The nanobody covers two adjoining surfaces of its target, a DUF6455 domain-containing protein from Rhodobacterales: an extended N-terminal segment, and a helix with a neighbouring loop. Every structure and outcome here is a computed prediction, untested by experiment.

Target sequence: MPIDFSVRPLGDPMHHFWLAQSMAKATGVDLVGAMQGGRIAQQDWADMITHCRGCAWAEGCAHWLDAQESGMADVPSDCVNAAVFTGLKT

Starting nanobody, numbered sequentially along the chain: QVQLQESGGGLVQAGGSLRLSCAKSGRKVDLRAMGWFRQAPGKEREFVAAIDLYSGITNYADSVKGRFTILRDKGMNTAYLQMNSLEPEDTAVYYCAAQYIDGERDRLDVFWGQGTQVTVSS

Backbone model:
Amino acid sequence: MPIDFSVRPLGDPMHHFWLAQSMAKATGVDLVGAMQGGRIAQQDWADMITHCRGCAWAEGCAHWLDAQESGMADVPSDCVNAAVFTGLKT
Amino acid sequence: QVQLQESGGGLVQAGGSLRLSCAKSGRKVDLRAMGWFRQAPGKEREFVAAIDLYSGITNYADSVKGRFTILRDKGMNTAYLQMNSLEPEDTAVYYCAAQYIDGERDRLDVFWGQGTQVTVSS
Repeated sequence: MPIDFSVRPLGDPMHHFWLAQSMAKATGVDLVGAMQGGRIAQQDWADMITHCRGCAWAEGCAHWLDAQESGMADVPSDCVNAAVFTGLKT
Repeated sequence: QVQLQESGGGLVQAGGSLRLSCAKSGRKVDLRAMGWFRQAPGKEREFVAAIDLYSGITNYADSVKGRFTILRDKGMNTAYLQMNSLEPEDTAVYYCAAQYIDGERDRLDVFWGQGTQVTVSS
């Protein structure tokens, strides 16, 4: 989905909280372990959710997540948090 | 206040190249994307190129694919548009746009630059 340069509300906070958590689960990112190990702070996670709320690919993200079965998927490049999730997998 | 300043426009012969710059200044904001639009006389403003500053994904209008490249400075508030193989049809005022998250208003908001003229002569 191309970037839309319109003024618009951020996406629903609860929906995007679930999308971001589901992305971590689908791609095998251990968020609890990363936070306990100091690799991601609570504020960084809050920022990731906020960035997800601005994502132009939210419907595609939800559809992609619905198709995932194993929790071993590569992080999709369309995810606005892909760099962060990919970094946390290592 | 967020300000965008375009530079690098000018007159160039067909087949030539130009690089536009867009620098953001003013208050610090959470930038989501930067991009370029253009408006030729008598036409509506049209999308040219954009980069998502979180993911690095770029998008281009079909009319400029393969000829234009959008670039950014990492950690800086500057985007560039490298324009190669310019054609007279590329003549327009080029506008920079910056989309950012306004957490207080719970929305994505956009700043526009004032524009820079690009003229491609045959």

Each mutant is compared with the parent, the best design up to that point.

## Mutant 1: D52T, L108Y, D109E

The D52T/L108Y/D109E mutant's predicted binding falls far below the parent's. In the parent, Asp52 in CDR2 touches target Ile3. In CDR3, Asp109 touches target Val7, while Leu108 pairs backbones with target Arg8 and lies against Leu10 and Gly54. The mutant has no reliable placement, and no single mutation can be blamed.

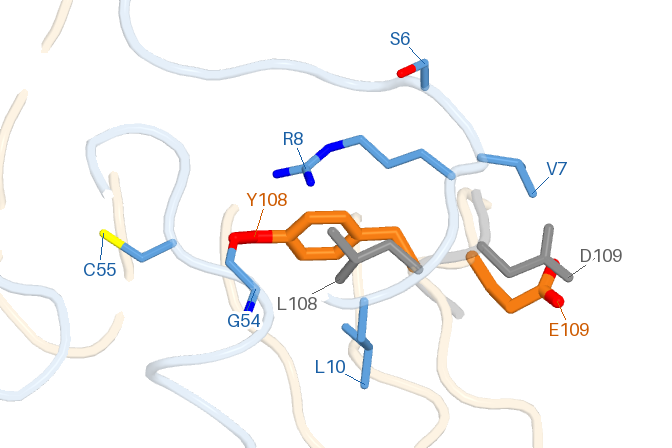
L108Y and D109E near target Val7, Arg8 and Leu10, with old side chains gray, new ones orange and target residues blue. Dashes in these pictures mark polar contacts in a single prediction; the text counts only contacts that most of the models share.

## Mutant 2: A98D

On a quick pass, A98D seems neutral for predicted binding. Either residue at this CDR3 position only grazes target Phe5, which may explain why the charge is tolerated. Small gains and losses elsewhere appear to cancel.

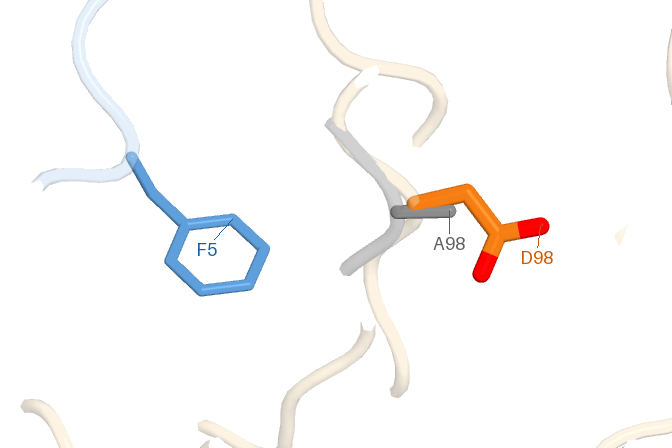
A98D beside target Phe5.

## Mutant 3: M34W

In this binder, M34W leaves predicted binding about the same. Methionine and tryptophan at this CDR1 position both skim target Phe5, so the larger ring adds no real contact.

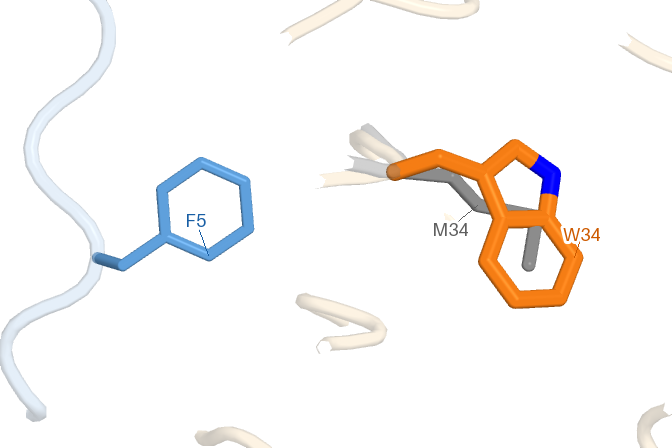
M34W beside target Phe5.

## Mutant 4: G35D

The binder bearing G35D is predicted to bind far worse than the parent, and cannot be placed reliably. Gly35 in CDR1 lies at the edge of target Phe5, which binder Ala33, Phe37, Ala50 and Ala97 surround. A charged side chain probably intrudes on this nonpolar pocket.

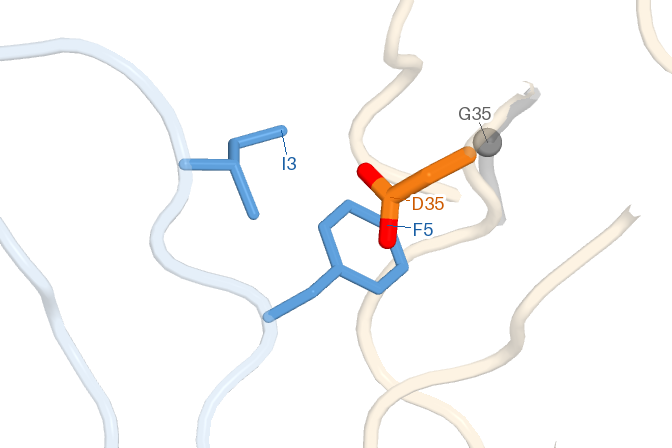
G35D laid onto the parent's pose, with target Ile3 and Phe5.

## Mutant 5: G35R, L108I

In the presence of G35R and L108I, predicted binding appears diminished. The arrangement on the target becomes uncertain. Arginine may crowd target Phe5, as suspected for aspartate, but the accompanying change beside target Arg8 and Leu10 prevents a clean attribution.

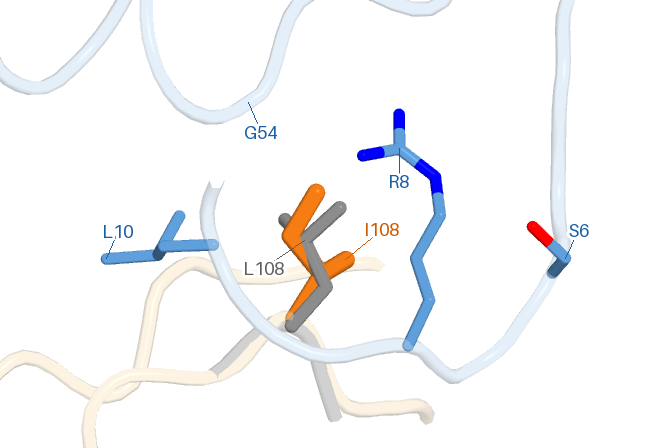
L108I near target Arg8, Leu10 and Gly54.

## Mutant 6: I101V, L108V, D109E

I101V, L108V and D109E render the binder less potent in the prediction. The parent's Ile101 in CDR3 rests against target Leu10, Thr50 and His51, and its Leu108 also meets Leu10. Two shorter side chains could loosen this hydrophobic cluster, but there is no dependable pose, and D109E may contribute.

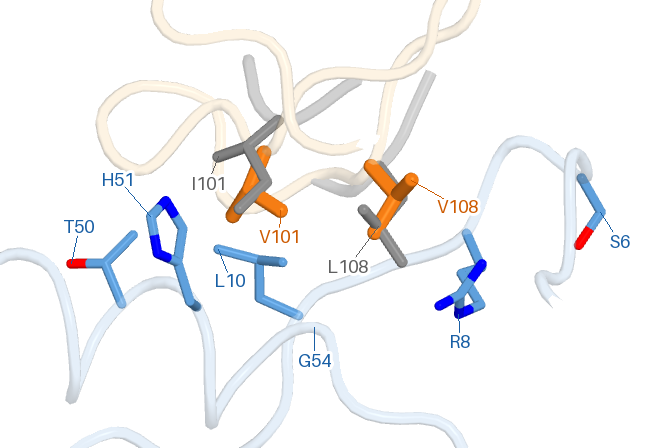
I101V and L108V near target Leu10, Thr50 and His51.

## Mutant 7: D52F

The D52F mutant's computed binding trails the parent's by a wide margin. Binder Asp52 sits against target Ile3, which might seem to invite a hydrophobic partner. Yet the mutant finds no trustworthy pose, suggesting too little room for a ring or a structural role for the aspartate.

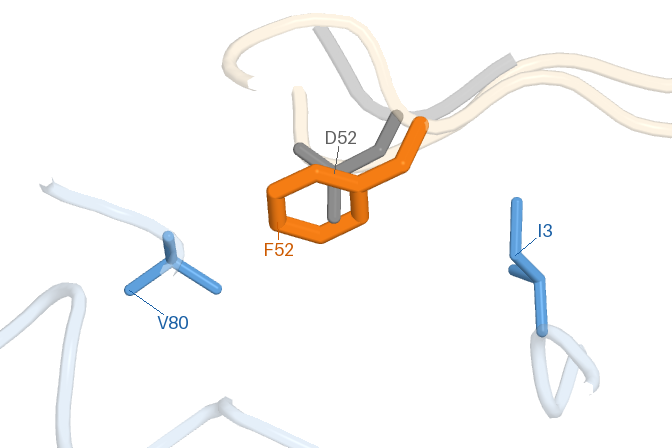
D52F near target Ile3 and Val80.

## Mutant 8: Y54L

At first look, Y54L seems to make little difference to predicted binding. Tyr54 in CDR2 hydrogen-bonds to target His51 and contacts both it and Val80. Leucine keeps only the nonpolar contact with His51, so the hydrogen bond appears dispensable.

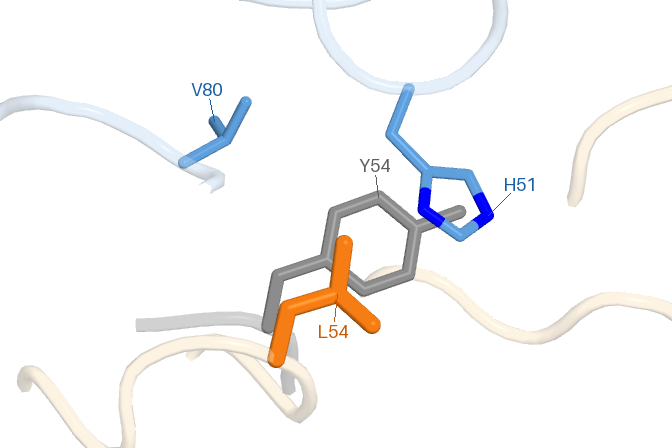
Y54L beside target His51 and Val80.

## Mutant 9: N59R, D106Q

Together, N59R and D106Q boost predicted binding. In CDR2, Asn59 touches only target Pro2, whereas arginine also reaches Met1 and forms a salt bridge with Asp78. In CDR3, Gln106 keeps the backbone pairing with target Leu10 but trades aspartate's salt bridge to target Arg53 for a hydrogen bond. Binder Tyr54 also switches its hydrogen bond from target His51 to Asn81.

The new charge pair is a plausible source of the gain, though neither mutation is tested alone. This mutant becomes the parent.

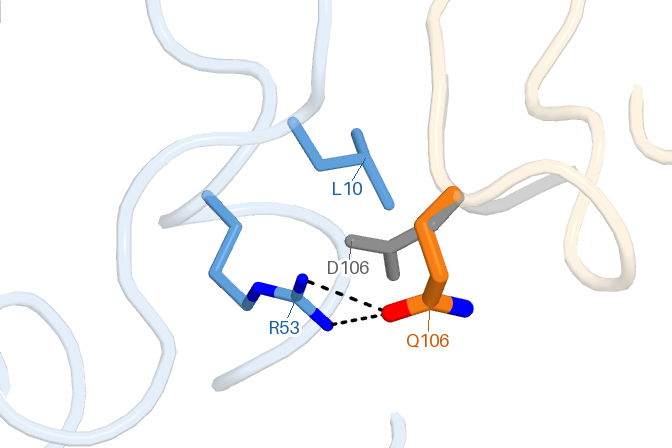
D106Q with target Leu10 and Arg53.

## Mutant 10: L108I

The binder bearing L108I underperforms the new parent in predicted binding. Isoleucine keeps the backbone pairing with target Arg8 and the contacts with Arg8, Leu10 and Gly54. Some hydrogen bonds rearrange elsewhere, but the contacts do not clearly explain the decline.

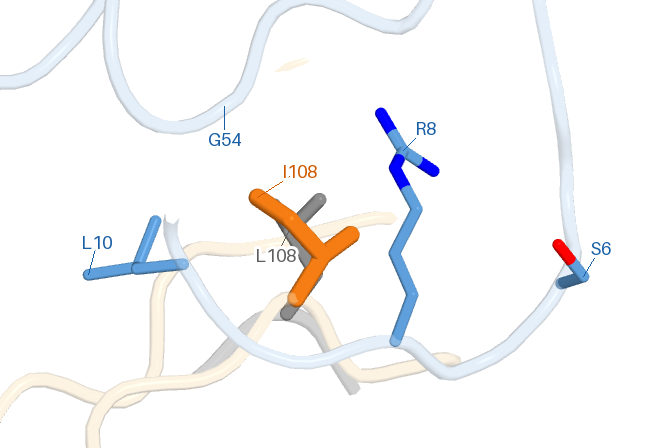
L108I with target Arg8, Leu10 and Gly54.

## Mutant 11: K28T

With K28T present, predicted binding appears unaffected. Neither side chain at this CDR1 position makes lasting contact with the target.

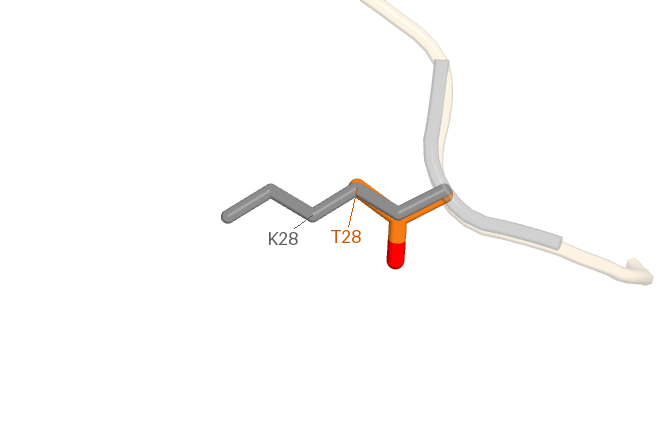
K28T, with no target residue close enough to draw.

## Mutant 12: Y54G

Y54G renders the binder less potent, by prediction. The parent's Tyr54 covers target His51, Val80 and Asn81 and hydrogen-bonds to the last, and glycine loses all of this. Since leucine is tolerated in the earlier parent, the position probably needs bulk more than a hydroxyl.

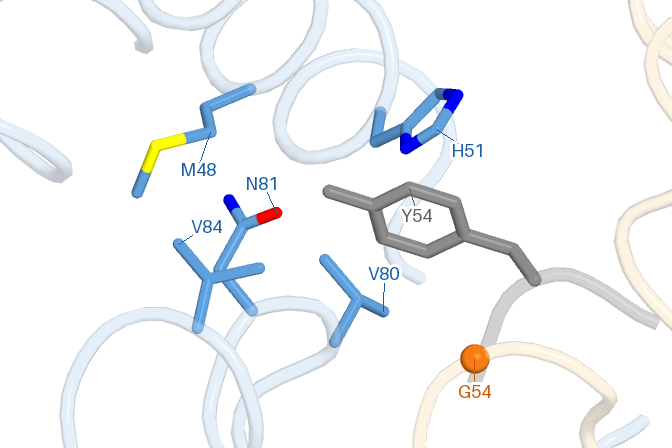
Y54G near target His51, Val80 and Asn81.

## Mutant 13: Q99S

The Q99S mutant's predicted binding parallels the parent's. Serine at this CDR3 position still meets target Phe5 but loses glutamine's hydrogen bond to the backbone of target Ser6, which therefore seems to matter little.

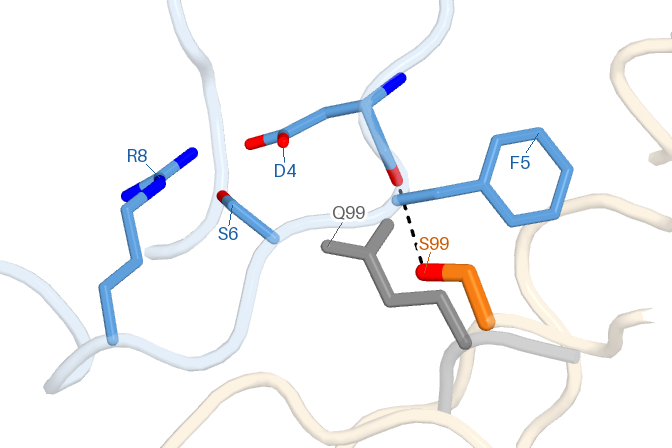
Q99S near target Phe5 and Ser6.

## Mutant 14: R32S, Y54W, L108I

On a quick pass, R32S with Y54W and L108I seems to help predicted binding. Binder Trp54 retains the contacts with target His51 and Val80 and the hydrogen bond to Asn81, and its broader ring extends to Asp47 and Met48. In CDR1, Ser32 gives up arginine's hydrogen bonds to the target backbone at Pro2 and Gly54, but removes a positive charge near target Arg8. Binder Ile108 keeps leucine's contacts.

Wider coverage and reduced repulsion could both contribute, while L108I, unfavorable alone, may simply be carried along. All three pass into the new parent.

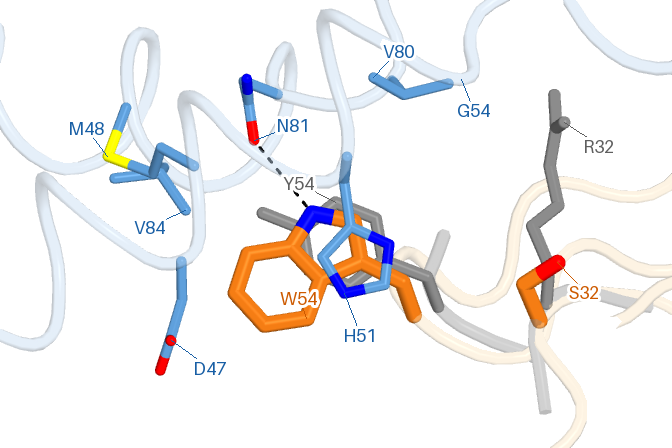
Y54W and R32S, with target Asp47, Met48, His51, Gly54, Val80 and Asn81.

## Mutant 15: S55G

In this binder, S55G improves predicted binding. Ser55 in CDR2 only brushes target Val80, and glycine brushes Val80 and Ala83, while binder Ile57 gains a contact with Val80. Glycine's small size and backbone freedom may let the loop settle closer. This mutant becomes the parent.

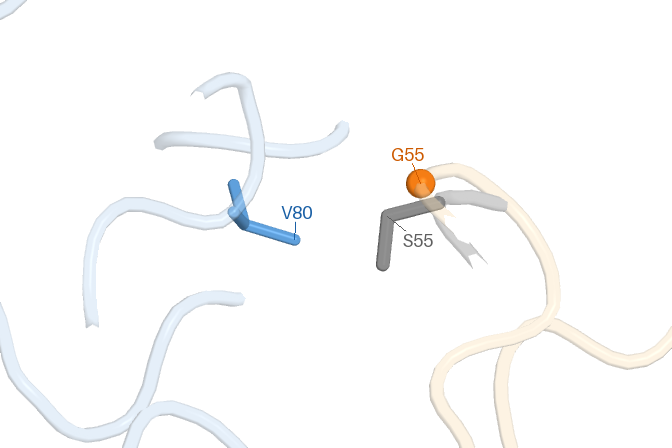
S55G beside target Val80.

## Mutant 16: K28T, D30P

The binder bearing K28T and D30P performs like the parent in predicted binding. Neither CDR1 position engages the target steadily before or after. The hydrogen bond that binder Asp30 makes to target His51 in the starting design is already absent from the parent.

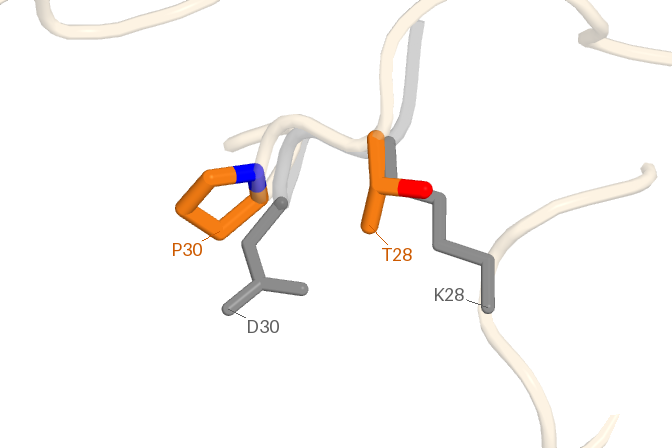
K28T and D30P, with no target residue close enough to draw.

## Mutant 17: R107K, V110R

In the presence of R107K and V110R, modelled binding appears weaker. Either residue at position 107 of CDR3 only skirts target Arg8, Pro9 and Leu10. Binder Val110 lies along target Phe5, Ser6 and Val7, while arginine loses the Ser6 contact and gains a hydrogen bond to the Phe5 backbone. Binder Ala50 and Ile57 also lose contact with target Ile3 and Pro2, respectively. A long, charged side chain may suit this largely nonpolar stretch poorly, though the two mutations are not separated.

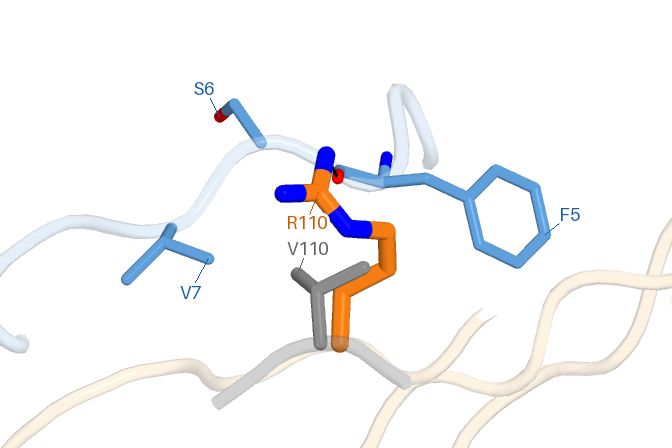
V110R with target Phe5, Ser6 and Val7.

## What the predictions favor

The best design is mutant 15, carrying R32S, Y54W, S55G, N59R, D106Q and L108I. It is predicted to bind far better than the starting nanobody, with a confidently modelled interface.

Final sequence: QVQLQESGGGLVQAGGSLRLSCAKSGRKVDLSAMGWFRQAPGKEREFVAAIDLWGGITRYADSVKGRFTILRDKGMNTAYLQMNSLEPEDTAVYYCAAQYIDGERQRIDVFWGQGTQVTVSS

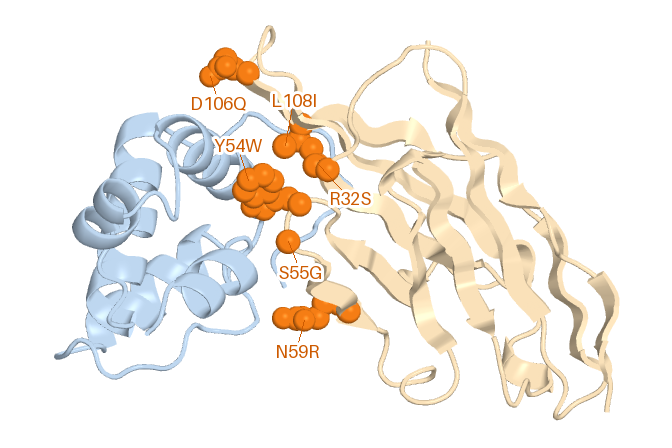
The final complex, with the target pale blue, the binder pale orange and side chains that differ from the start as orange spheres.

The predictions favor a snug, mostly nonpolar seat for the target's N-terminal segment. Binder Ala33, Phe37, Ala50, Ala97, Gln99 and Val110 surround target Phe5, with Gly35 at the edge and Asp52 against target Ile3. In CDR3, positions 106 and 108 pair backbones with target Leu10 and Arg8, while aliphatic side chains at 101 and 108 cover Leu10.

On the target's helix and loop, the favored CDR2 has a large aromatic at 54 spanning target Met48, His51 and Val80, a glycine at 55, and an arginine at 59 facing target Asp78. Of these, only the glycine's benefit is shown in isolation.

The predictions argue against a charged side chain at binder position 35, a bulky ring at 52 and removal of the side chain at 54. Less certainly, they disfavor shortening 101 and 108 together, arginine at 110, and a positive charge at 32 near target Arg8. Positions 28, 30, 34, 98 and 99 tolerate the substitutions tried, with no predicted gain.